# Nanobody design against a Salipiger AsnC family protein

The target was an AsnC family protein from Salipiger, possibly a single domain of it.

Target sequence: MTTCVFVQIRCTPGTTYKVAEDIALKEIHSELYSTSGEWDLLVKLYIPDDADIGHYINENLADVKHIERTLTTLTFKAF

Starting nanobody (VHH): QVQLQESGGGLVQAGGSLRLSCAASGNSDDRRLMGWYRQAPGKEREFVAAIYSDGKTKYADSVKGRFTISRDNAKNTVYLQMNSLKPEDTAVYYCASILFKYWGQGTQVTVSS

Backbone model:
Amino acid sequence: MTTCVFVQIRCTPGTTYKVAEDIALKEIHSELYSTSGEWDLLVKLYIPDDADIGHYINENLADVKHIERTLTTLTFKAF
Amino acid sequence: QVQLQESGGGLVQAGGSLRLSCAASGNSDDRRLMGWYRQAPGKEREFVAAIYSDGKTKYADSVKGRFTISRDNAKNTVYLQMNSLKPEDTAVYYCASILFKYWGQGTQVTVSS
């Protein structure tokens, strides 16, 4: 089984598409959007229940350059 | 949107070479990150190689040193040069616009022993 998680990403100015390209090659996302406001990208992903969620995200994003900060949102129930 | 057409597949003996081509048309943003995936019978589609708009490349470990991805921006074409082919490389090869998840129809590569 998997847990649905959202990650919002703030990128160094002018790098959003490059960050999105690097994330796309990780093949971890179900959906990937560019967004307005404080965040530049929104990633929806499903993480295996037996994985450490924080570790999973950090391992996949550690080598992606130009990420300034992230915000991870866990979900509990889909309605 | 982008339209993708693969060519160059076929039957080749182990140790041989093939060059795949992918003609791409459409929006230039959709052609930024291009690549190749492959799918063998009964297996999931797997990453083979990618090329960024600036020419940087990435390869699956199983093909490093044997396959070379390149692009000709004037012709809007991406190439996959496959050398030292093995029976394990037998698959349908798909050209992809990776960020936007557009796929070609695929071209069959069969490597006989």
């Amino acid at each position: 089984m998997t847990t649905c998680v959202f990650v919002q990403i703030r990128c160094t100015p002018g790098t959003t598409y490059k960050v999105a390209e690097d994330i796309a090659l990780k093949e971890i996302h179900s959906e990937l959007y560019s967004t307005s406001g404080e965040w530049d990208l929104l990633v929806k992903l499903y993480i295996p229940d037996d994985a450490d969620i924080g570790h999973y995200i950090n391992e996949n994003l550690a080598d992606v350059k130009h990420i300034e900060r992230t915000l991870t949102t866990l979900t509990f129930k889909a309605f | 949107q982008v339209q993708l057409q693969e060519s160059g597949g076929g039957l080749v003996q182990a140790g041989g070479s093939l060059r795949l081509s992918c003609a791409a048309s459409g929006n230039s943003d959709d052609r930024r990150l291009m690549g190749w995936y492959r799918q063998a019978p009964g297996k999931e589609r797997e990453f083979v190689a990618a090329i960024y708009s600036d020419g940087k490349t990435k390869y699956a470990d199983s093909v490093k040193g044997r396959f070379t991805i390149s692009r000709d921006n004037a012709k809007n074409t991406v190439y996959l040069q496959m050398n030292s082919l093995k029976p394990e490389d037998t698959a349908v090869y798909y050209c992809a616009s990776i960020l936007f998840k557009y796929w070609g129809q695929g071209t069959q590569v069969t490597v006989s022993s």

The target site comprised helical residues Y17, K18, A20, E21, D22, A24 and L25, loop residues E27 and H29, and strand residues S30 and L32. Numbering runs sequentially along each chain, without an antibody scheme. All structures and all gains, losses and ties were estimated by computation rather than measured.

Each variant was built on and compared with the current lead, initially the starting nanobody. Replacements always refer to the binder.

## 1. S53G

The CDR2 replacement S53G ranked about level with the current lead and was not kept. Neither serine nor glycine touched the target steadily, so the hydroxyl appeared dispensable. Elsewhere, binder R32 stopped packing against target Y17 and E21, and binder K101 left target H29, at no evident cost.

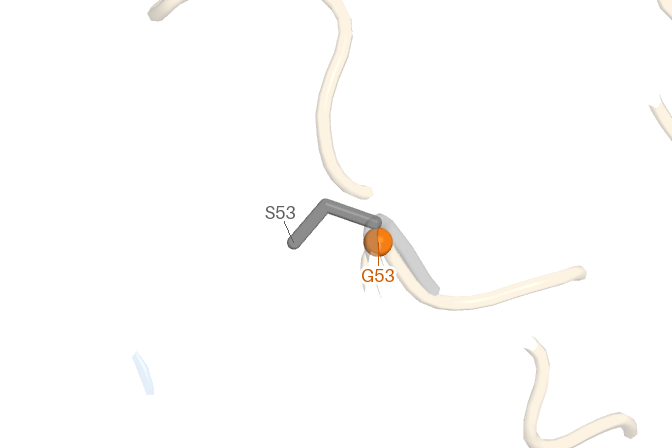
S53G, with no target residue near enough to draw; close-ups show old side chains in gray, new ones in orange and target residues in blue. The close-ups each come from a single predicted structure, whose polar contacts are dashed; some don't hold up in repeat predictions, and the text doesn't count them.

## 2. L33I and A50L

Pairing L33I in CDR1 with A50L in CDR2 ranked far lower. Binder L33 had rested on target E21 and L25, and binder A50 also on L25, but the variant could not be placed reliably. Reshaping both side chains may have spoiled the fit around that leucine, though this pair could not show which mattered.

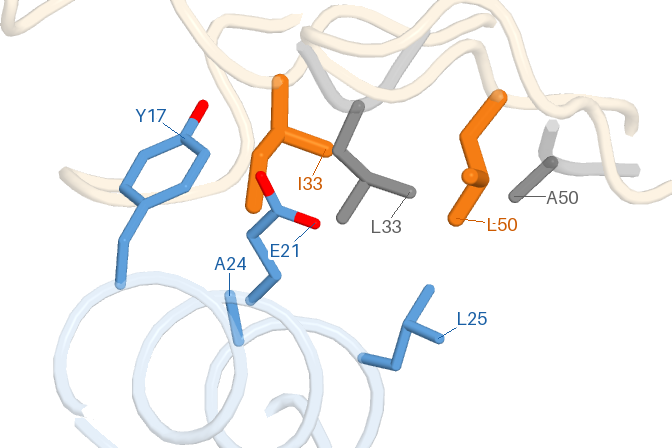
L33I and A50L beside target Y17, E21, A24 and L25.

## 3. A50L and I98L

A50L together with I98L in CDR3 was predicted to destabilize the complex severely. Both original residues had contacted target L25, and the variant had no dependable binding geometry. Sharing A50L with the previous variant made that replacement a suspect, but the effect of I98L remained unresolved.

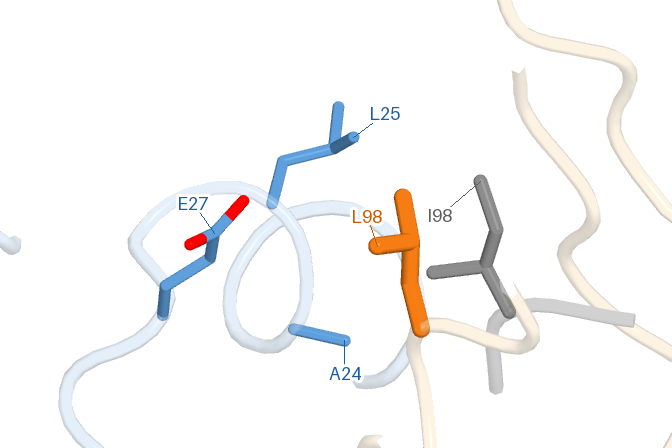
I98L near target A24, L25 and E27.

## 4. R32P

R32P in CDR1 ranked lower. The arginine had lain against target Y17 and E21 and formed a salt bridge with E21, whereas proline only grazed E21. Binder S53 gained a hydrogen bond to E21, but binder Y52 lost its bond to target D22 and binder K101 left target H29. Losing arginine's reach and charge probably contributed.

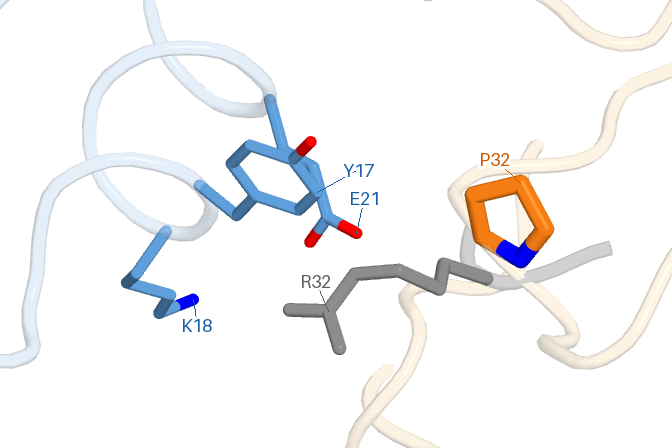
R32P with target Y17, K18 and E21.

## 5. I98F and L99R

The CDR3 replacements I98F and L99R ranked far below the current lead. Binder I98 had packed against target L25 and binder L99 against target A20; afterwards, no reliable placement emerged. A bulky ring or a charge could each disturb such nonpolar contacts, and their effects were not separated.

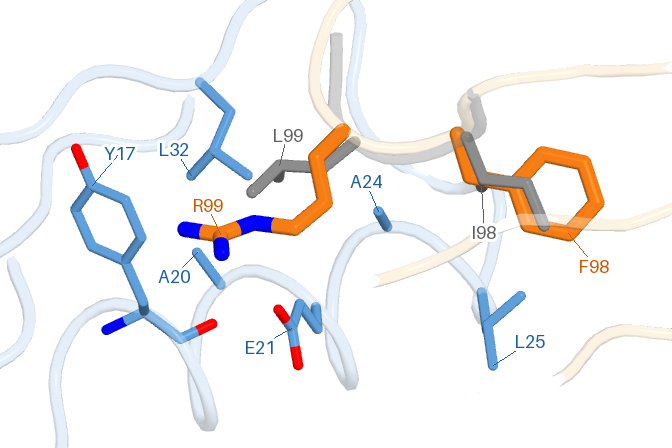
I98F and L99R laid onto the earlier design's pose, with target Y17, A20, E21, A24, L25 and L32.

## 6. L33I

On its own, L33I was predicted to destabilize the complex. Isoleucine still touched target E21 and L25, but binder R32 lost its salt bridge to E21. New contacts from binder Y52, S53 and K58, to target D22, E21 and L25 respectively, did not compensate. Branching nearer the backbone may have shifted the local fit.

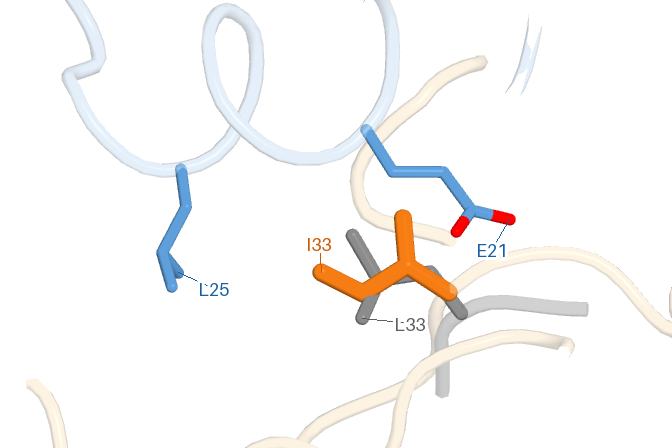
L33I beside target E21 and L25.

## 7. R32K

R32K ranked lower. Lysine kept the positive charge but hardly reached target E21, reproducing neither the salt bridge nor the packing against target Y17. Charge alone therefore seemed insufficient: arginine's longer side chain and flat guanidinium group probably suited this pair of residues better.

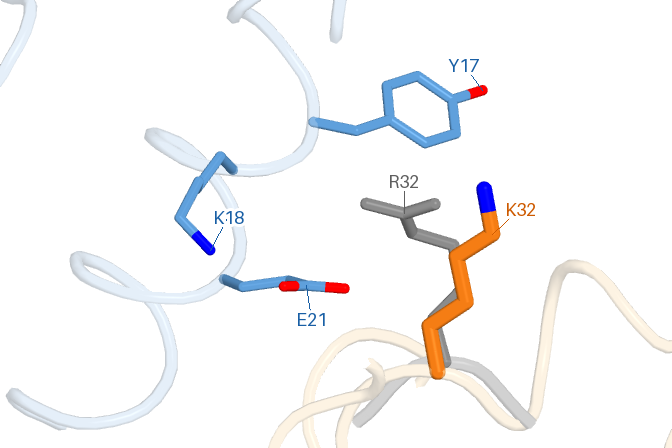
R32K near target Y17, K18 and E21.

## 8. L33D

A large drop in rank followed L33D. Leucine had covered target E21 and L25, while the aspartate variant found no convincing position on the target. A short, acidic side chain would be expected to cover L25 poorly and to repel E21.

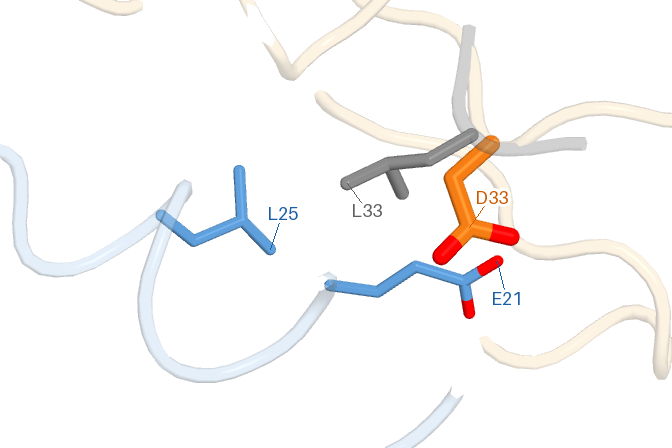
L33D laid onto the earlier design's pose, with target E21 and L25.

## 9. A50L

A50L alone was predicted to destabilize the complex greatly. Alanine had fitted against target L25, but with leucine the binding geometry became uncertain, suggesting little spare room. This replacement could account for the large drops in variants 2 and 3, although their other replacements may also have contributed.

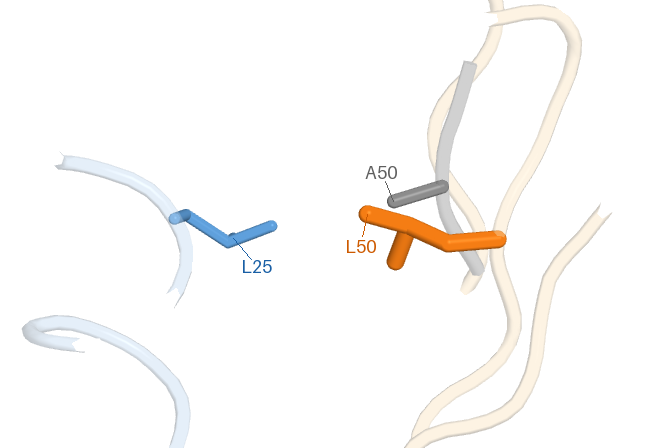
A50L next to target L25.

## 10. K56T and K101R

K56T in CDR2 combined with K101R in CDR3 ranked higher, and the variant became the current lead. Position 56 had no steady target contact before or after. Lysine 101 had only rested against target H29; arginine kept that contact and added hydrogen bonds to H29, including its backbone, and to the backbone of target S30. Binder Y52 also gained packing against target K18. The contacts pointed to arginine, with its several hydrogen-bond donors, though the pair did not isolate it.

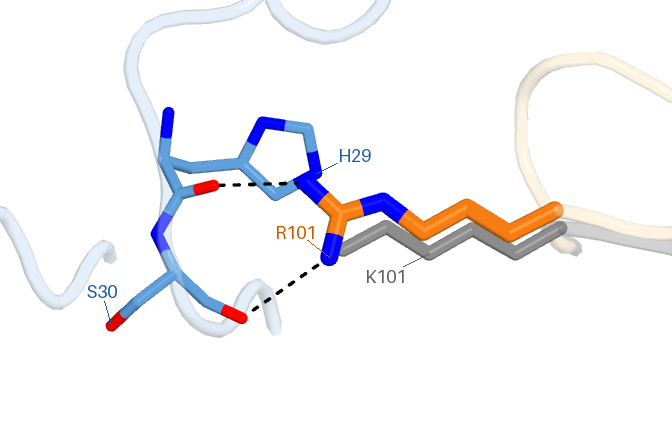
K101R with target H29 and S30.

## 11. Y52F and R101F

Y52F in CDR2 plus R101F ranked far lower. Binder Y52 had packed against target K18, E21 and L25 and hydrogen-bonded to D22, while binder R101 had bonded to target H29 and S30. The variant could not be positioned with confidence. Phenylalanine has no side-chain donors, which might have mattered at either position.

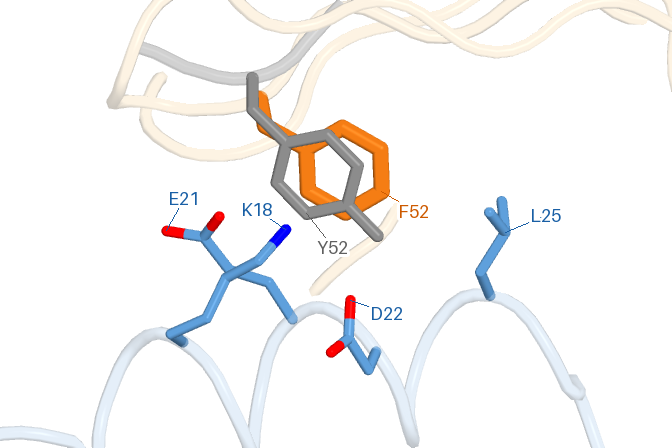
Y52F near target K18, E21, D22 and L25.

## 12. R32D

The charge reversal R32D was predicted to destabilize the complex. Arginine's salt bridge and packing gave way to a carboxylate close to target E21, where repulsion would be expected. As with proline and lysine, the contact with target Y17 was gone.

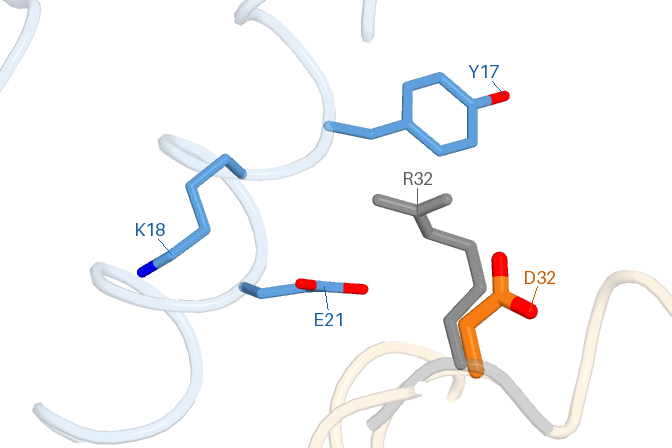
R32D with target Y17, K18 and E21.

## 13. Y52W

Y52W was predicted to stabilize the complex and joined T56 and R101 in the current lead. Tryptophan gave up tyrosine's contacts with target K18 and D22, kept the packing against E21 and L25, and hydrogen-bonded to E21. Binder L99 gained contact with E21, while binder A50 lost contact with L25. The indole probably suited this spot by combining a broad nonpolar face with an NH donor.

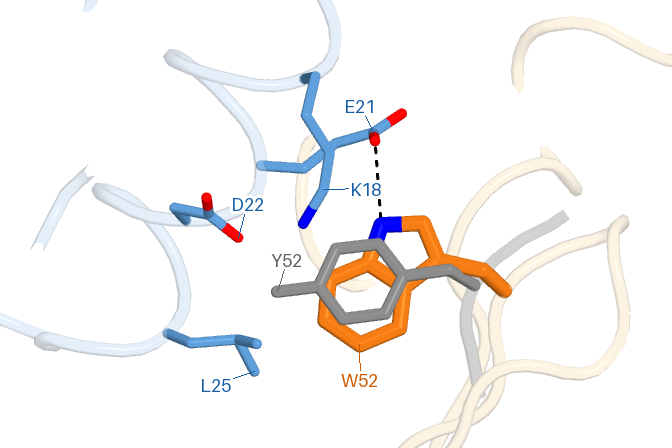
Y52W beside target K18, E21, D22 and L25.

## 14. I98V

I98V left the ranking essentially unchanged, so isoleucine stayed. Valine maintained the contact with target L25 and also touched A24, while binder W52 picked up target K18. A slightly smaller branched side chain seemed adequate here, but the added contacts brought no clear benefit.

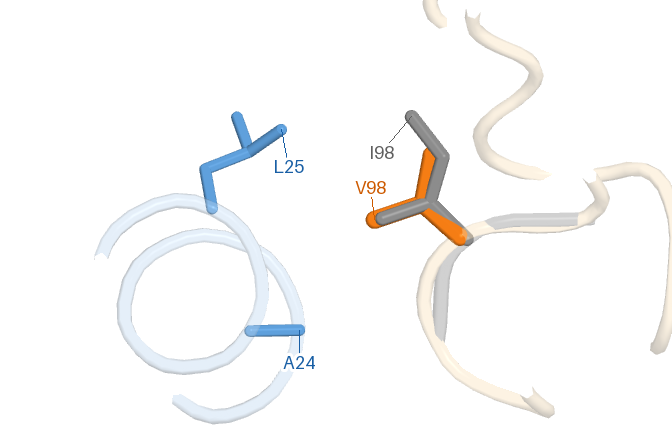
I98V near target A24 and L25.

## 15. L99P

With L99P, the variant ranked far lower. In the current lead, leucine spanned target Y17, A20 and E21, whereas proline reached only A20. Binder R32 also stopped packing against Y17, and binder W52 against E21. A new backbone hydrogen bond between binder F47 and target E27 did not offset this. Proline probably covered too little of the helix and may have distorted CDR3.

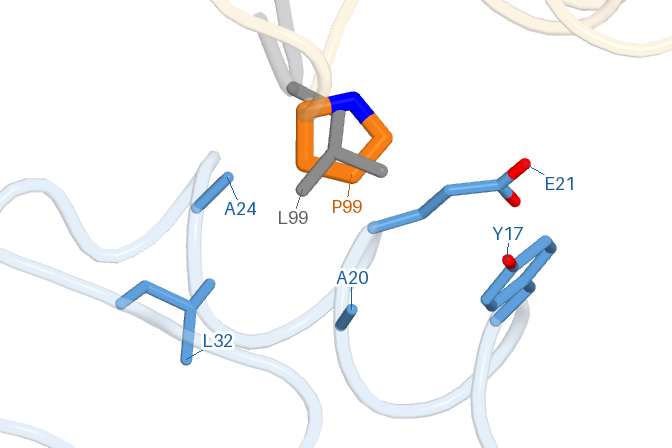
L99P with target Y17, A20, E21, A24 and L32.

## 16. K58R

K58R in CDR2 made no appreciable difference to the rank and was not carried forward. Both side chains merely brushed target L25. At this edge of the interface, arginine apparently found no partner for its extra donors.

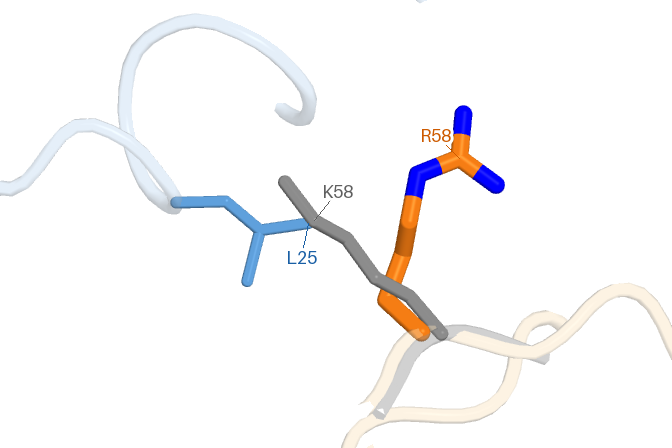
K58R near target L25.

## 17. L33F

L33F was predicted to destabilize the complex substantially. Phenylalanine touched target E21 and L25 just as leucine had, so the contacts did not explain the drop. Taken with the isoleucine and aspartate variants, it suggested that this position needed leucine's particular shape as well as its nonpolar character.

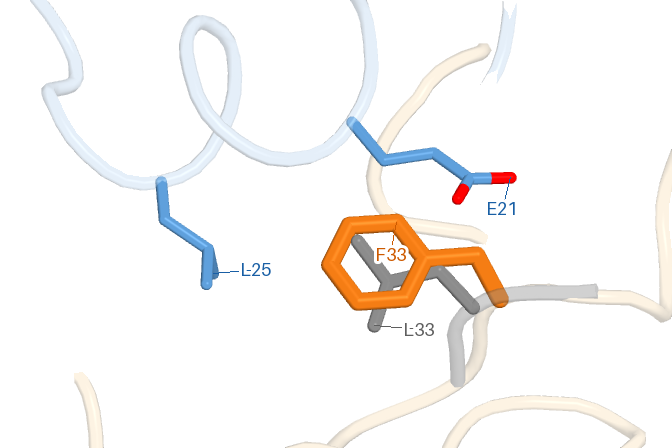
L33F beside target E21 and L25.

## 18. D30E

The CDR1 replacement D30E ranked higher and entered the current lead. Neither acidic residue contacted the target steadily, but neighboring binder D29 gained a hydrogen bond to target Y17. The benefit may have been indirect, through a small adjustment of the loop.

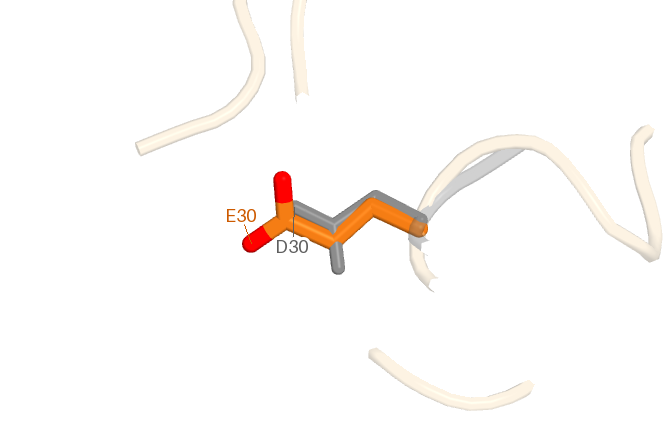
D30E, with no target residue close enough to draw.

## 19. R101K

Reverting position 101 with R101K ranked lower, and arginine was retained. Lysine still lay against target H29 but lost the hydrogen bonds to H29 and S30. Since T56 remained in place, this variant isolated a contribution from arginine and supported its role in the gain of variant 10.

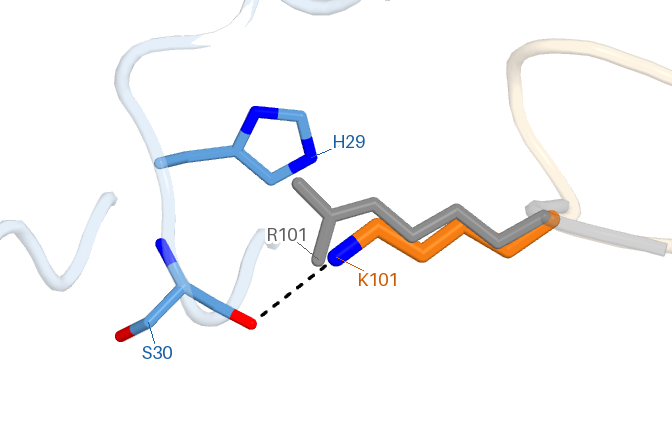
R101K with target H29 and S30.

## The final design

The best design overall was variant 18, carrying D30E, Y52W, K56T and K101R. It ranked far higher than the starting nanobody, and its interface was predicted with confidence.

Final sequence: QVQLQESGGGLVQAGGSLRLSCAASGNSDERRLMGWYRQAPGKEREFVAAIWSDGTTKYADSVKGRFTISRDNAKNTVYLQMNSLKPEDTAVYYCASILFRYWGQGTQVTVSS

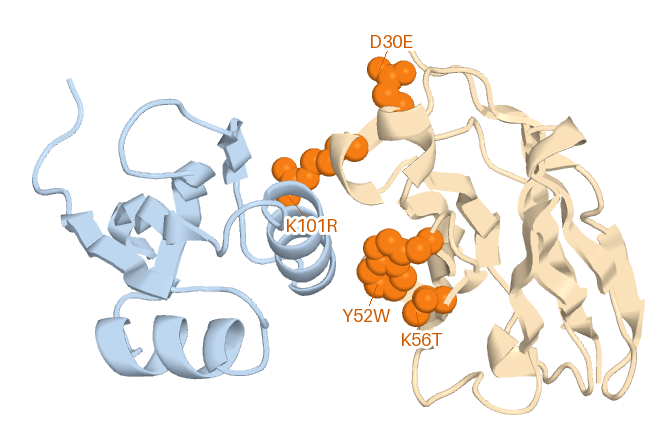
The whole final complex, with the target in pale blue, the binder in pale orange and side chains that differ from the start as orange spheres.

## What the predictions favored

The modelled interface centered on target E21 and L25. Around L25, the predictions favored closely fitting hydrophobic side chains: binder L33, W52 and I98, alongside framework F47. Position 33 did best with leucine, position 98 also accepted valine, and position 50 did far better with alanine than leucine. Binder L99 covered the helix at target Y17, A20 and E21.

The polar contacts depended on particular side chains. The predictions favored arginine at binder position 32 for the salt bridge to target E21, tryptophan at 52 for a hydrogen bond to the same residue, and arginine at 101 for bonds to target H29 and S30. Glutamate at binder position 30 seemed to help indirectly, with binder D29 bonding to target Y17. Binder positions 53 and 58 tolerated the replacements tried, and K56T was never assessed alone.

The changes to avoid, on these predictions, were acidic residues at binder positions 32 and 33, proline at 32 or 99, added bulk at 33 or 50, and even the seemingly conservative swaps of leucine to isoleucine at 33 and arginine to lysine at 32 or 101.